# An antibody Fv against a putative Se/S carrier domain

The binder covered a target surface formed by one face of a helix, the loop after it and the neighbouring strands, with exposed hydrophobic side chains ringed by charged ones. The target was a putative Se/S carrier protein-like domain-containing protein from a Fermentibacteria bacterium.

Target sequence: MADHLYMIFKSMTHVLSAERTARKSGIFCRMVPIPREISTDCGMCISVKTQDGPAFLDAVKEKGLEPERVEEHEGSGPKSRCYYS

Starting Fv: VH: EVQLQESGPSLVKPSQTLSLTCSVTGDSITNKYWSWIRKFPGNKLEYMGYINIDGDTDYHPSLKSRISITRDTSKNQYYLQLNSVTTEDTATYYCASGDLDVWGAGTTVTVSS VL: DIVLTQSPATLSVTPGDSVSLSCRASQSVIMFLHWYQQKSHESPRLLIKYANQLESGIPSRFSGSGSGTDFTLSINSVETEDFGMYFCQQDPRLIKTFGGGTKLEIK

Predicted starting complex, target first:
């Protein structure tokens, strides 16, 4: 089992709302760029430890926020640096 | 304690619109998101869609062209409208909390001439 | 769409038997698979969340396991009140899908 999950939402508004909701519930998460191997769209998603996945989902679902896609990833070390700059 | 109850017609003719009401007690419908699910003859379940705390909706792709979920916060009710029904829409319809842990009793709707 | 395939379609057992019900996903759902029971004339009841988290009020003879694409609901020593339909359900997709169900019936 990978040690982190990418939570991919359908809009930036949903990502911001999901991050705020999770943090208010005491769940640590990070807003990170969506890796290119997952999506060719430029955008942000939320990274959370796999063990916190269920609690994160419960918190955001209560507000009617559901990720459209969840992907596994290994730690905080993506294969390449973000190239938005 | 949250309770949900479906109401509406038990018989609808083909090509007409099916309209159902879910009455919610024990919580405000603006505090949670709420779902519609149906169970076909033969025990197959289909998640139809939801309405969230902001009133935004999303629907099963096969239903998007003919489904509408709405709410009336003053009555603490939310609604299902399914247009252009056929006999294949014959099912038991359930309302449920968004995480599907609390369900209504269900209402059986038959689509028949 | 993620298709959930449950097997067997019907499982006939005697009270006291221990059984396992299978749910297979067409693509990985990680641990995001849930189990419901529906008895005759009742609405569905959530048994297990996130593959293995037993819901409050559900007897400890129920347990869940698996991750990725292969999941199992186990009932240790079936009791007469356990007969009925069992469904698996996945998220975190925007629209949830259910498996076709397994009917647990008395032999």
């Amino acid at each position: 089992m990978a040690d982190h999950l990418y939570m991919i939402f359908k809009s930036m508004t949903h990502v911001l709302s999901a991050e705020r909701t999770a943090r208010k519930s005491g769940i640590f998460c990070r807003m990170v760029p969506i890796p290119r191997e997952i999506s060719t769209d430029c955008g942000m998603c939320i990274s959370v430890k796999t063990q916190d996945g269920p609690a994160f989902l419960d918190a955001v679902k209560e507000k009617g926020l559901e990720p459209e896609r969840v992907e596994e990833h290994e730690g905080s070390g993506p294969k390449s640096r973000c190239y938005y700059s | 304690e949250v309770q949900l109850q479906e109401s509406g017609p038990s018989l609808v003719k083909p090509s007409q619109t099916l309209s159902l009401t879910c009455s919610v007690t024990g919580d405000s419908i603006t505090n949670k998101y709420w779902s519609w699910i149906r169970k076909f003859p033969g025990n197959k379940l289909e998640y139809m869609g939801y309405i969230n705390i902001d009133g935004d909706t999303d629907y099963h792709p096969s239903l998007k062209s003919r489904i509408s979920i709405t709410r009336d916060t003053s009555k603490n009710q939310y609604y299902l409208q399914l247009n252009s029904v056929t006999t294949e829409d014959t099912a038991t319809y359930y309302c449920a909390s968004g995480d599907l842990d609390v369900w209504g009793a269900g209402t059986t709707v038959t689509v028949s001439s | 769409d993620i298709v959930l395939t449950q097997s067997p379609a019907t499982l006939s057992v005697t009270p006291g038997d221990s059984v396992s019900l299978s749910c297979r996903a067409s693509q990985s759902v990680i641990m995001f698979l849930h189990w419901y029971q529906q008895k005759s004339h009742e609405s569905p009841r959530l048994l297990i969340k996130y593959a293995n988290q037993l819901e409050s009020g559900i007897p400890s003879r129920f347990s869940g396991s698996g991750s990725g694409t292969d999941f199992t609901l186990s009932i240790n020593s079936v009791e007469t009140e356990d007969f009925g339909m069992y469904f698996c359900q996945q998220d975190p997709r925007l629209i949830k899908t259910f498996g076709g169900g397994t009917k647990l019936e008395i032999k």

Every structure and every conclusion about binding here was computed, not measured. Each mutant was built on the best design so far, called the template, and compared with it. Residues were numbered sequentially along each chain, not by an antibody scheme.

## CDR-L1 and the hydrophobic patch

Light-chain M31F was predicted to bind about as well as the starting design and was not kept. Met31 had rested on target Thr50 and Pro54. The phenylalanine ring held both contacts and also reached target Leu5, with no evident benefit.

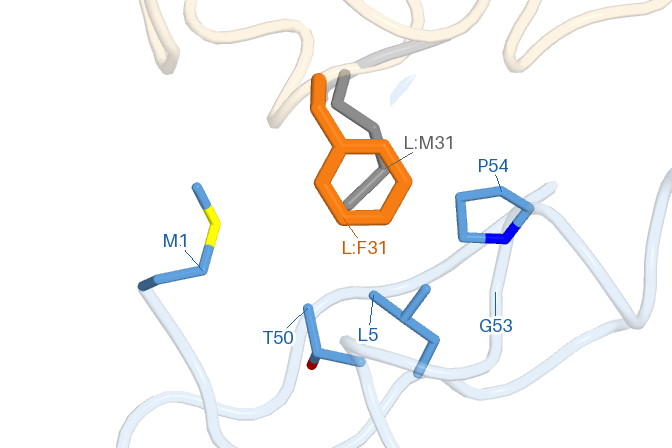
Light-chain M31F is shown near target Leu5, Thr50 and Pro54, with the old side chain gray, the new one orange and target residues blue. Each close-up shows one of several predicted models, with close polar atoms joined by dashes; only those that persist from model to model count as bonds in the text.

Light-chain F32I+Y50L was expected to be a weaker binder. Ile32 still touched target Leu57 and Val70 but no longer Leu5. Leu50 stayed on target Pro54 and Leu57 but lost the tyrosine's packing and hydrogen bond with Asp58, which bonded to light-chain Gln53 instead. The smaller side chains probably covered the patch less well, although their effects could not be separated.

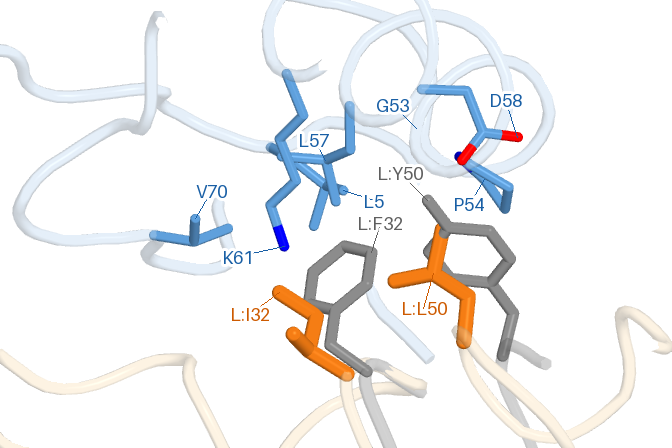
Light-chain F32I+Y50L is shown with target Leu5, Pro54, Leu57, Asp58 and Val70.

## Charges along the helix

Heavy-chain K32E was predicted to impair binding severely, and no reliable pose emerged. Lys32 had only grazed target Glu62. A glutamate there might have been repelled, but so slight a contact did not fully explain the loss.

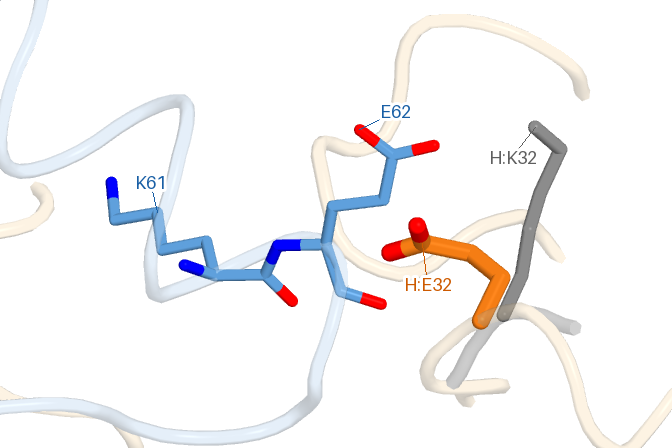
Heavy-chain K32E, laid onto the template's pose, is shown beside target Lys61 and Glu62.

Heavy-chain Y50F + light-chain K49R ranked level with the template, which stayed unchanged. Neither aromatic residue at heavy-chain position 50 made a steady target contact. Light-chain Arg49 preserved the salt bridge to target Asp58, suggesting that either positive side chain could serve.

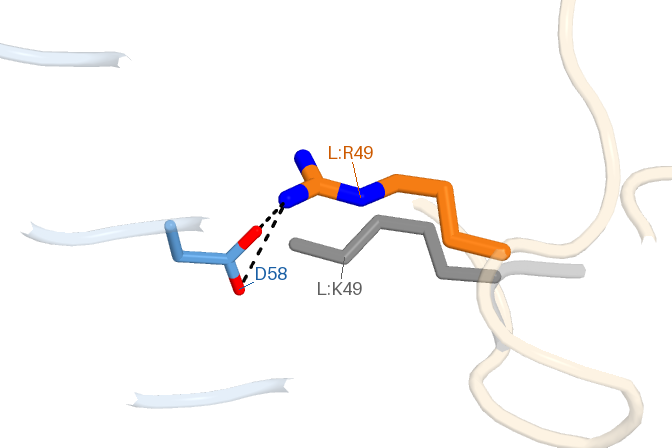
Light-chain K49R is shown with target Asp58.

Light-chain Y50I+D91N ranked far lower. Tyr50 had lain across target Pro54, Leu57 and Asp58, and Asp91 had formed a salt bridge with target Lys61. With both the ring and the charge removed, the mutant could not be placed with confidence, and either loss might have been responsible.

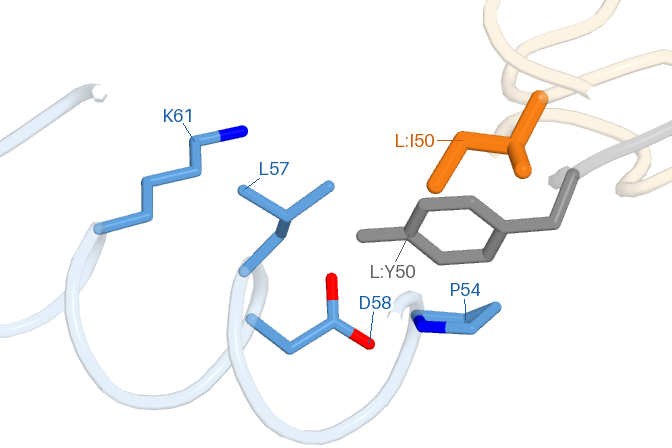
Light-chain Y50I is shown with target Pro54, Leu57, Asp58 and Lys61.

Light-chain K49F was expected to reduce affinity. The salt bridge to target Asp58 vanished, and phenylalanine found no lasting contact in its place. New CDR-L3 packing on target Glu66, Glu68 and Arg69 did not compensate. Taken with the tolerated arginine, this suggested that the framework position needed a positive charge.

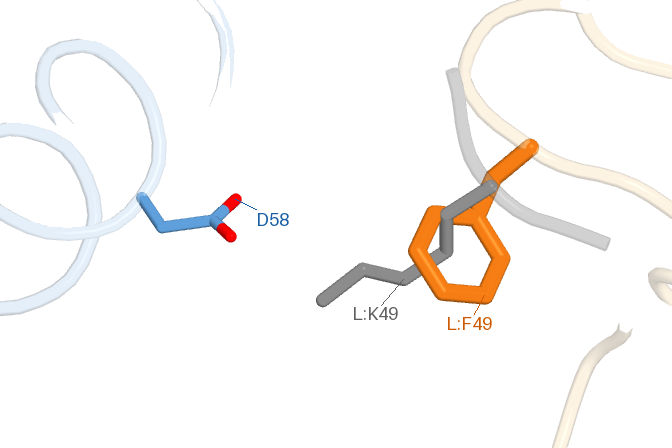
Light-chain K49F is shown with target Asp58.

## CDR-H2, CDR-L2 and CDR-L3

Heavy-chain D56S was predicted to improve binding and became the template. Asp56 had made no steady target contact, and Ser56 merely brushed target Lys10, so the contacts did not explain the gain. Removing an unpaired negative charge near a largely acidic surface may have helped.

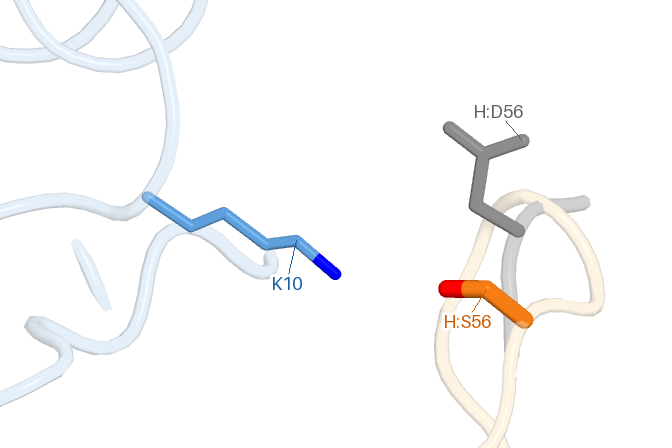
Heavy-chain D56S is shown near target Lys10.

Light-chain Y50T+P92G was predicted to bind much worse. Thr50 reached only target Pro54, giving up Leu57 and Asp58. Pro92 had scarcely touched target Glu66 in this template, whereas Gly92 formed a backbone hydrogen bond with target Val70. Any benefit was apparently outweighed by the missing ring, or perhaps by glycine's flexibility.

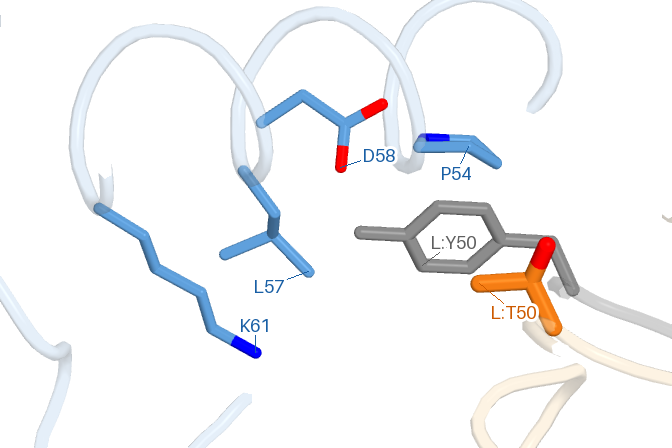
Light-chain Y50T is shown with target Pro54, Leu57, Asp58 and Lys61.

Light-chain P92V+R93Q was expected to be a stronger binder, and both substitutions were carried forward. Val92 made a backbone hydrogen bond with target Val70, plausibly because it had the amide hydrogen that proline lacks. Arg93 had bonded to the backbone of target Glu68 and packed on Arg69, close to its like charge. Gln93 only skimmed both, giving up the bond but removing the possible repulsion. Light-chain Leu94 also settled on target Glu66 and Glu68, and light-chain Phe32 on Gly53. Neither substitution could be credited alone.

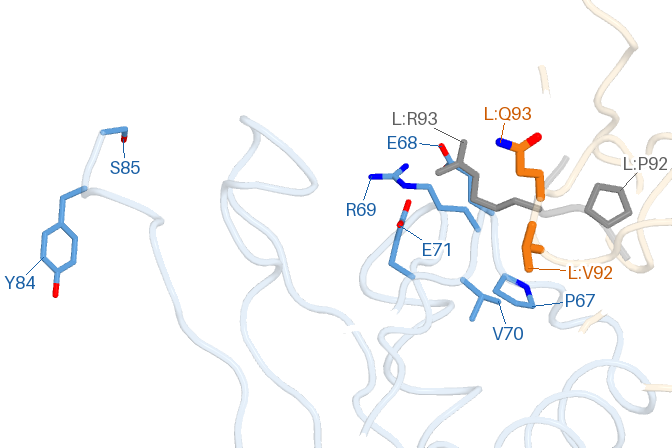
Light-chain P92V+R93Q is shown along target Glu68, Arg69, Val70 and Glu71.

Light-chain Y50M was predicted to be a far weaker binder and yielded no dependable pose. This mutant isolated the position. Methionine offered neither a flat ring to cover target Pro54 and Leu57 nor a hydroxyl for Asp58. The same shortcomings probably contributed to the results with leucine, isoleucine and threonine.

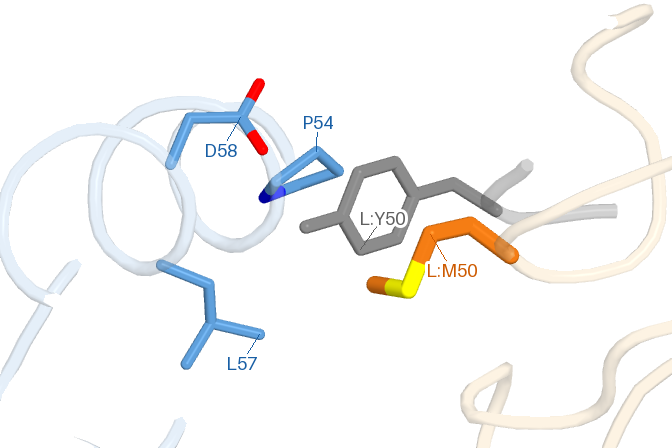
Light-chain Y50M is shown with target Pro54, Leu57 and Asp58.

## The rim of the interface

Heavy-chain I53L left predicted binding essentially unchanged and was not adopted. Both isomers lay against target Lys63, so the position of the branch seemed to matter little at this end of the helix.

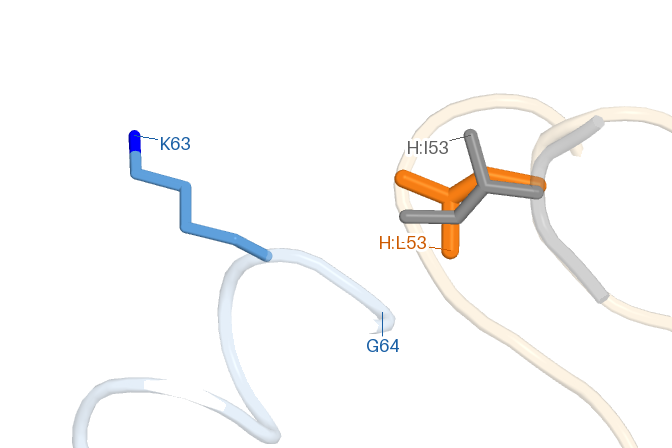
Heavy-chain I53L is shown beside target Lys63 and Gly64.

Light-chain I30T ranked lower than the template. Ile30 had touched target Met1, Leu5, Val70 and Glu72, but threonine retained only Leu5 and Glu72. A shorter, more polar side chain apparently suited this mostly hydrophobic corner less well.

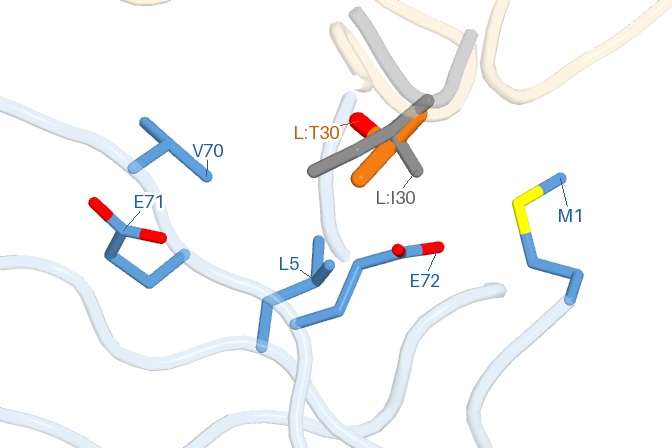
Light-chain I30T is shown with target Met1, Leu5, Val70 and Glu72.

Heavy-chain N52D + light-chain M31F was expected to reduce affinity sharply. Heavy-chain Asn52 had hydrogen-bonded to the backbone of target Gly64, whereas aspartate, unable to donate such a bond, paired with target Lys10. Light-chain Phe31 added contacts with target Leu5 and Gly53, but light-chain Phe32 left Gly53, and light-chain Tyr50 shifted its hydrogen bond from target Asp58 to Lys61. M31F had been neutral on an earlier template, which cast suspicion on N52D without isolating it.

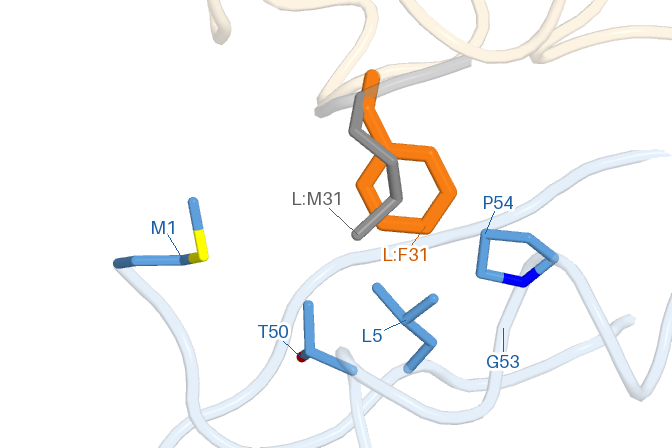
Light-chain M31F is shown with target Leu5, Thr50, Gly53 and Pro54.

## The target's loop and adjoining strand

Heavy-chain Y33S + light-chain D91N was predicted to bind worse. Heavy-chain Tyr33 had covered target Gly64 and Glu66 and hydrogen-bonded to Glu66, which serine hardly reached. Light-chain Asn91 lost the salt bridge to target Lys61, although it also removed a like charge near Glu66. Either lost interaction could have caused the decline.

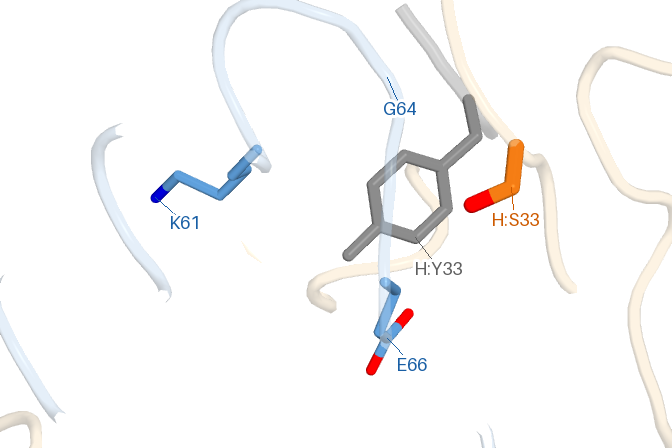
Heavy-chain Y33S is shown with target Lys61, Gly64 and Glu66.

Heavy-chain Y50D + light-chain V92E ranked far below the template. Light-chain Glu92 kept the backbone bond to target Val70 and added further contact there, but brought a negative charge close to target Glu71. Heavy-chain Asp50, like the tyrosine before it, had no steady target partner. Repulsion from the acidic surface was a plausible cause, as was losing an aromatic residue that may have supported the Fv itself.

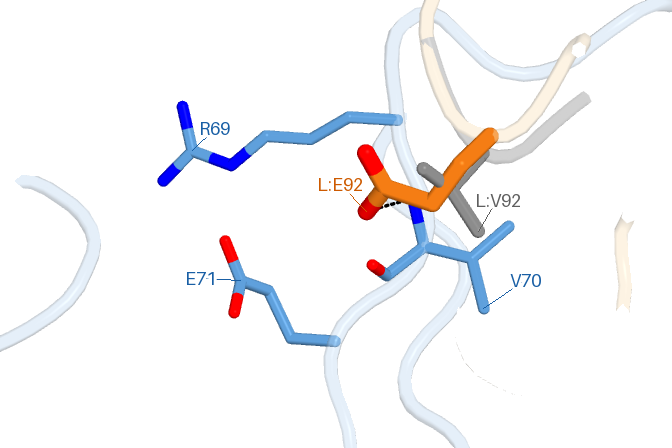
Light-chain V92E is shown with target Arg69, Val70 and Glu71.

Light-chain Q93R+L94A was expected to enhance affinity and became the template. The restored Arg93 packed on target Arg69 and now formed a salt bridge with Glu71, absent when it had followed Pro92. Ala94 kept leucine's packing and backbone hydrogen bond with target Glu68 but released Glu66, which heavy-chain Tyr50 now touched. The smaller residue may have let the loop sit better, though the substitutions were not tested separately.

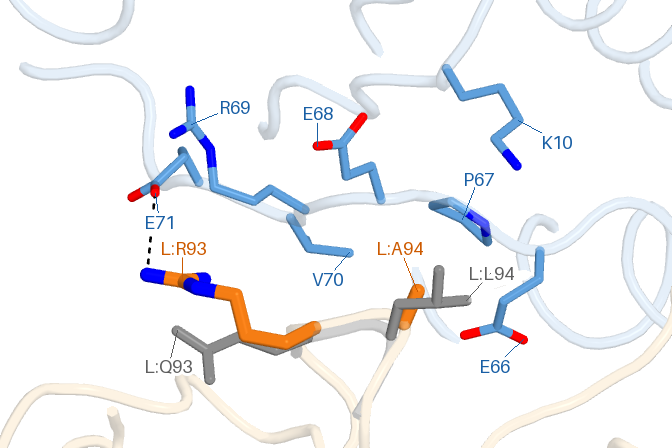
Light-chain Q93R+L94A is shown with target Glu66, Glu68, Arg69 and Glu71.

## What the target wanted from a binder

That mutant was the best overall. It differed from the start by heavy-chain D56S and light-chain P92V+L94A, and was predicted to bind far better, with a confidently modelled interface.

Final Fv: VH: EVQLQESGPSLVKPSQTLSLTCSVTGDSITNKYWSWIRKFPGNKLEYMGYINIDGSTDYHPSLKSRISITRDTSKNQYYLQLNSVTTEDTATYYCASGDLDVWGAGTTVTVSS VL: DIVLTQSPATLSVTPGDSVSLSCRASQSVIMFLHWYQQKSHESPRLLIKYANQLESGIPSRFSGSGSGTDFTLSINSVETEDFGMYFCQQDVRAIKTFGGGTKLEIK

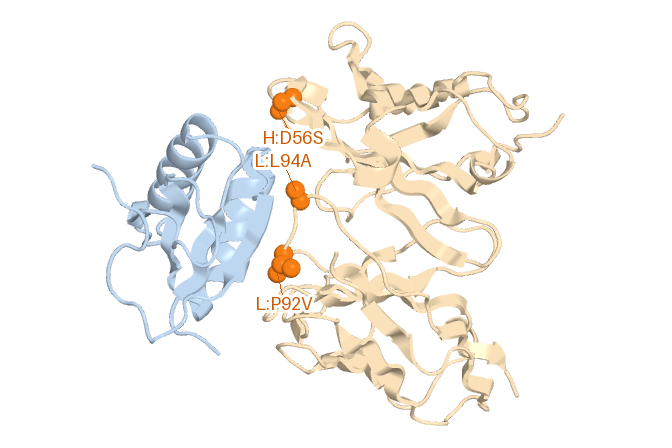
The final complex is shown with the target pale blue, the binder pale orange and the side chains that differ from the start as orange spheres.

The predictions favored large hydrophobic side chains over target Leu5, Pro54, Leu57 and Val70. Light-chain Tyr50, which also bonded to target Asp58, had the clearest support, alongside light-chain Ile30 and, less directly, Phe32. Around this patch they favored complementary charges: light-chain Lys49 or Arg49 for target Asp58, Asp91 for target Lys61, and Arg93 for target Glu71. Light-chain Lys96 paired with target Glu66 but was never varied.

Along the target strand, the preferred CDR-L3 made backbone hydrogen bonds from Val92 and Ala94. On the heavy chain, the preferred designs kept Tyr33 and Asn52 against the target loop and had a neutral serine at position 56, although the first two were changed only in double mutants.

The predictions argued against replacing light-chain Tyr50 with a non-aromatic residue, shrinking light-chain Ile30 or removing the charge at light-chain position 49. They also disfavored new acidic side chains: every mutant that introduced one ranked far lower, even when it gained a salt bridge.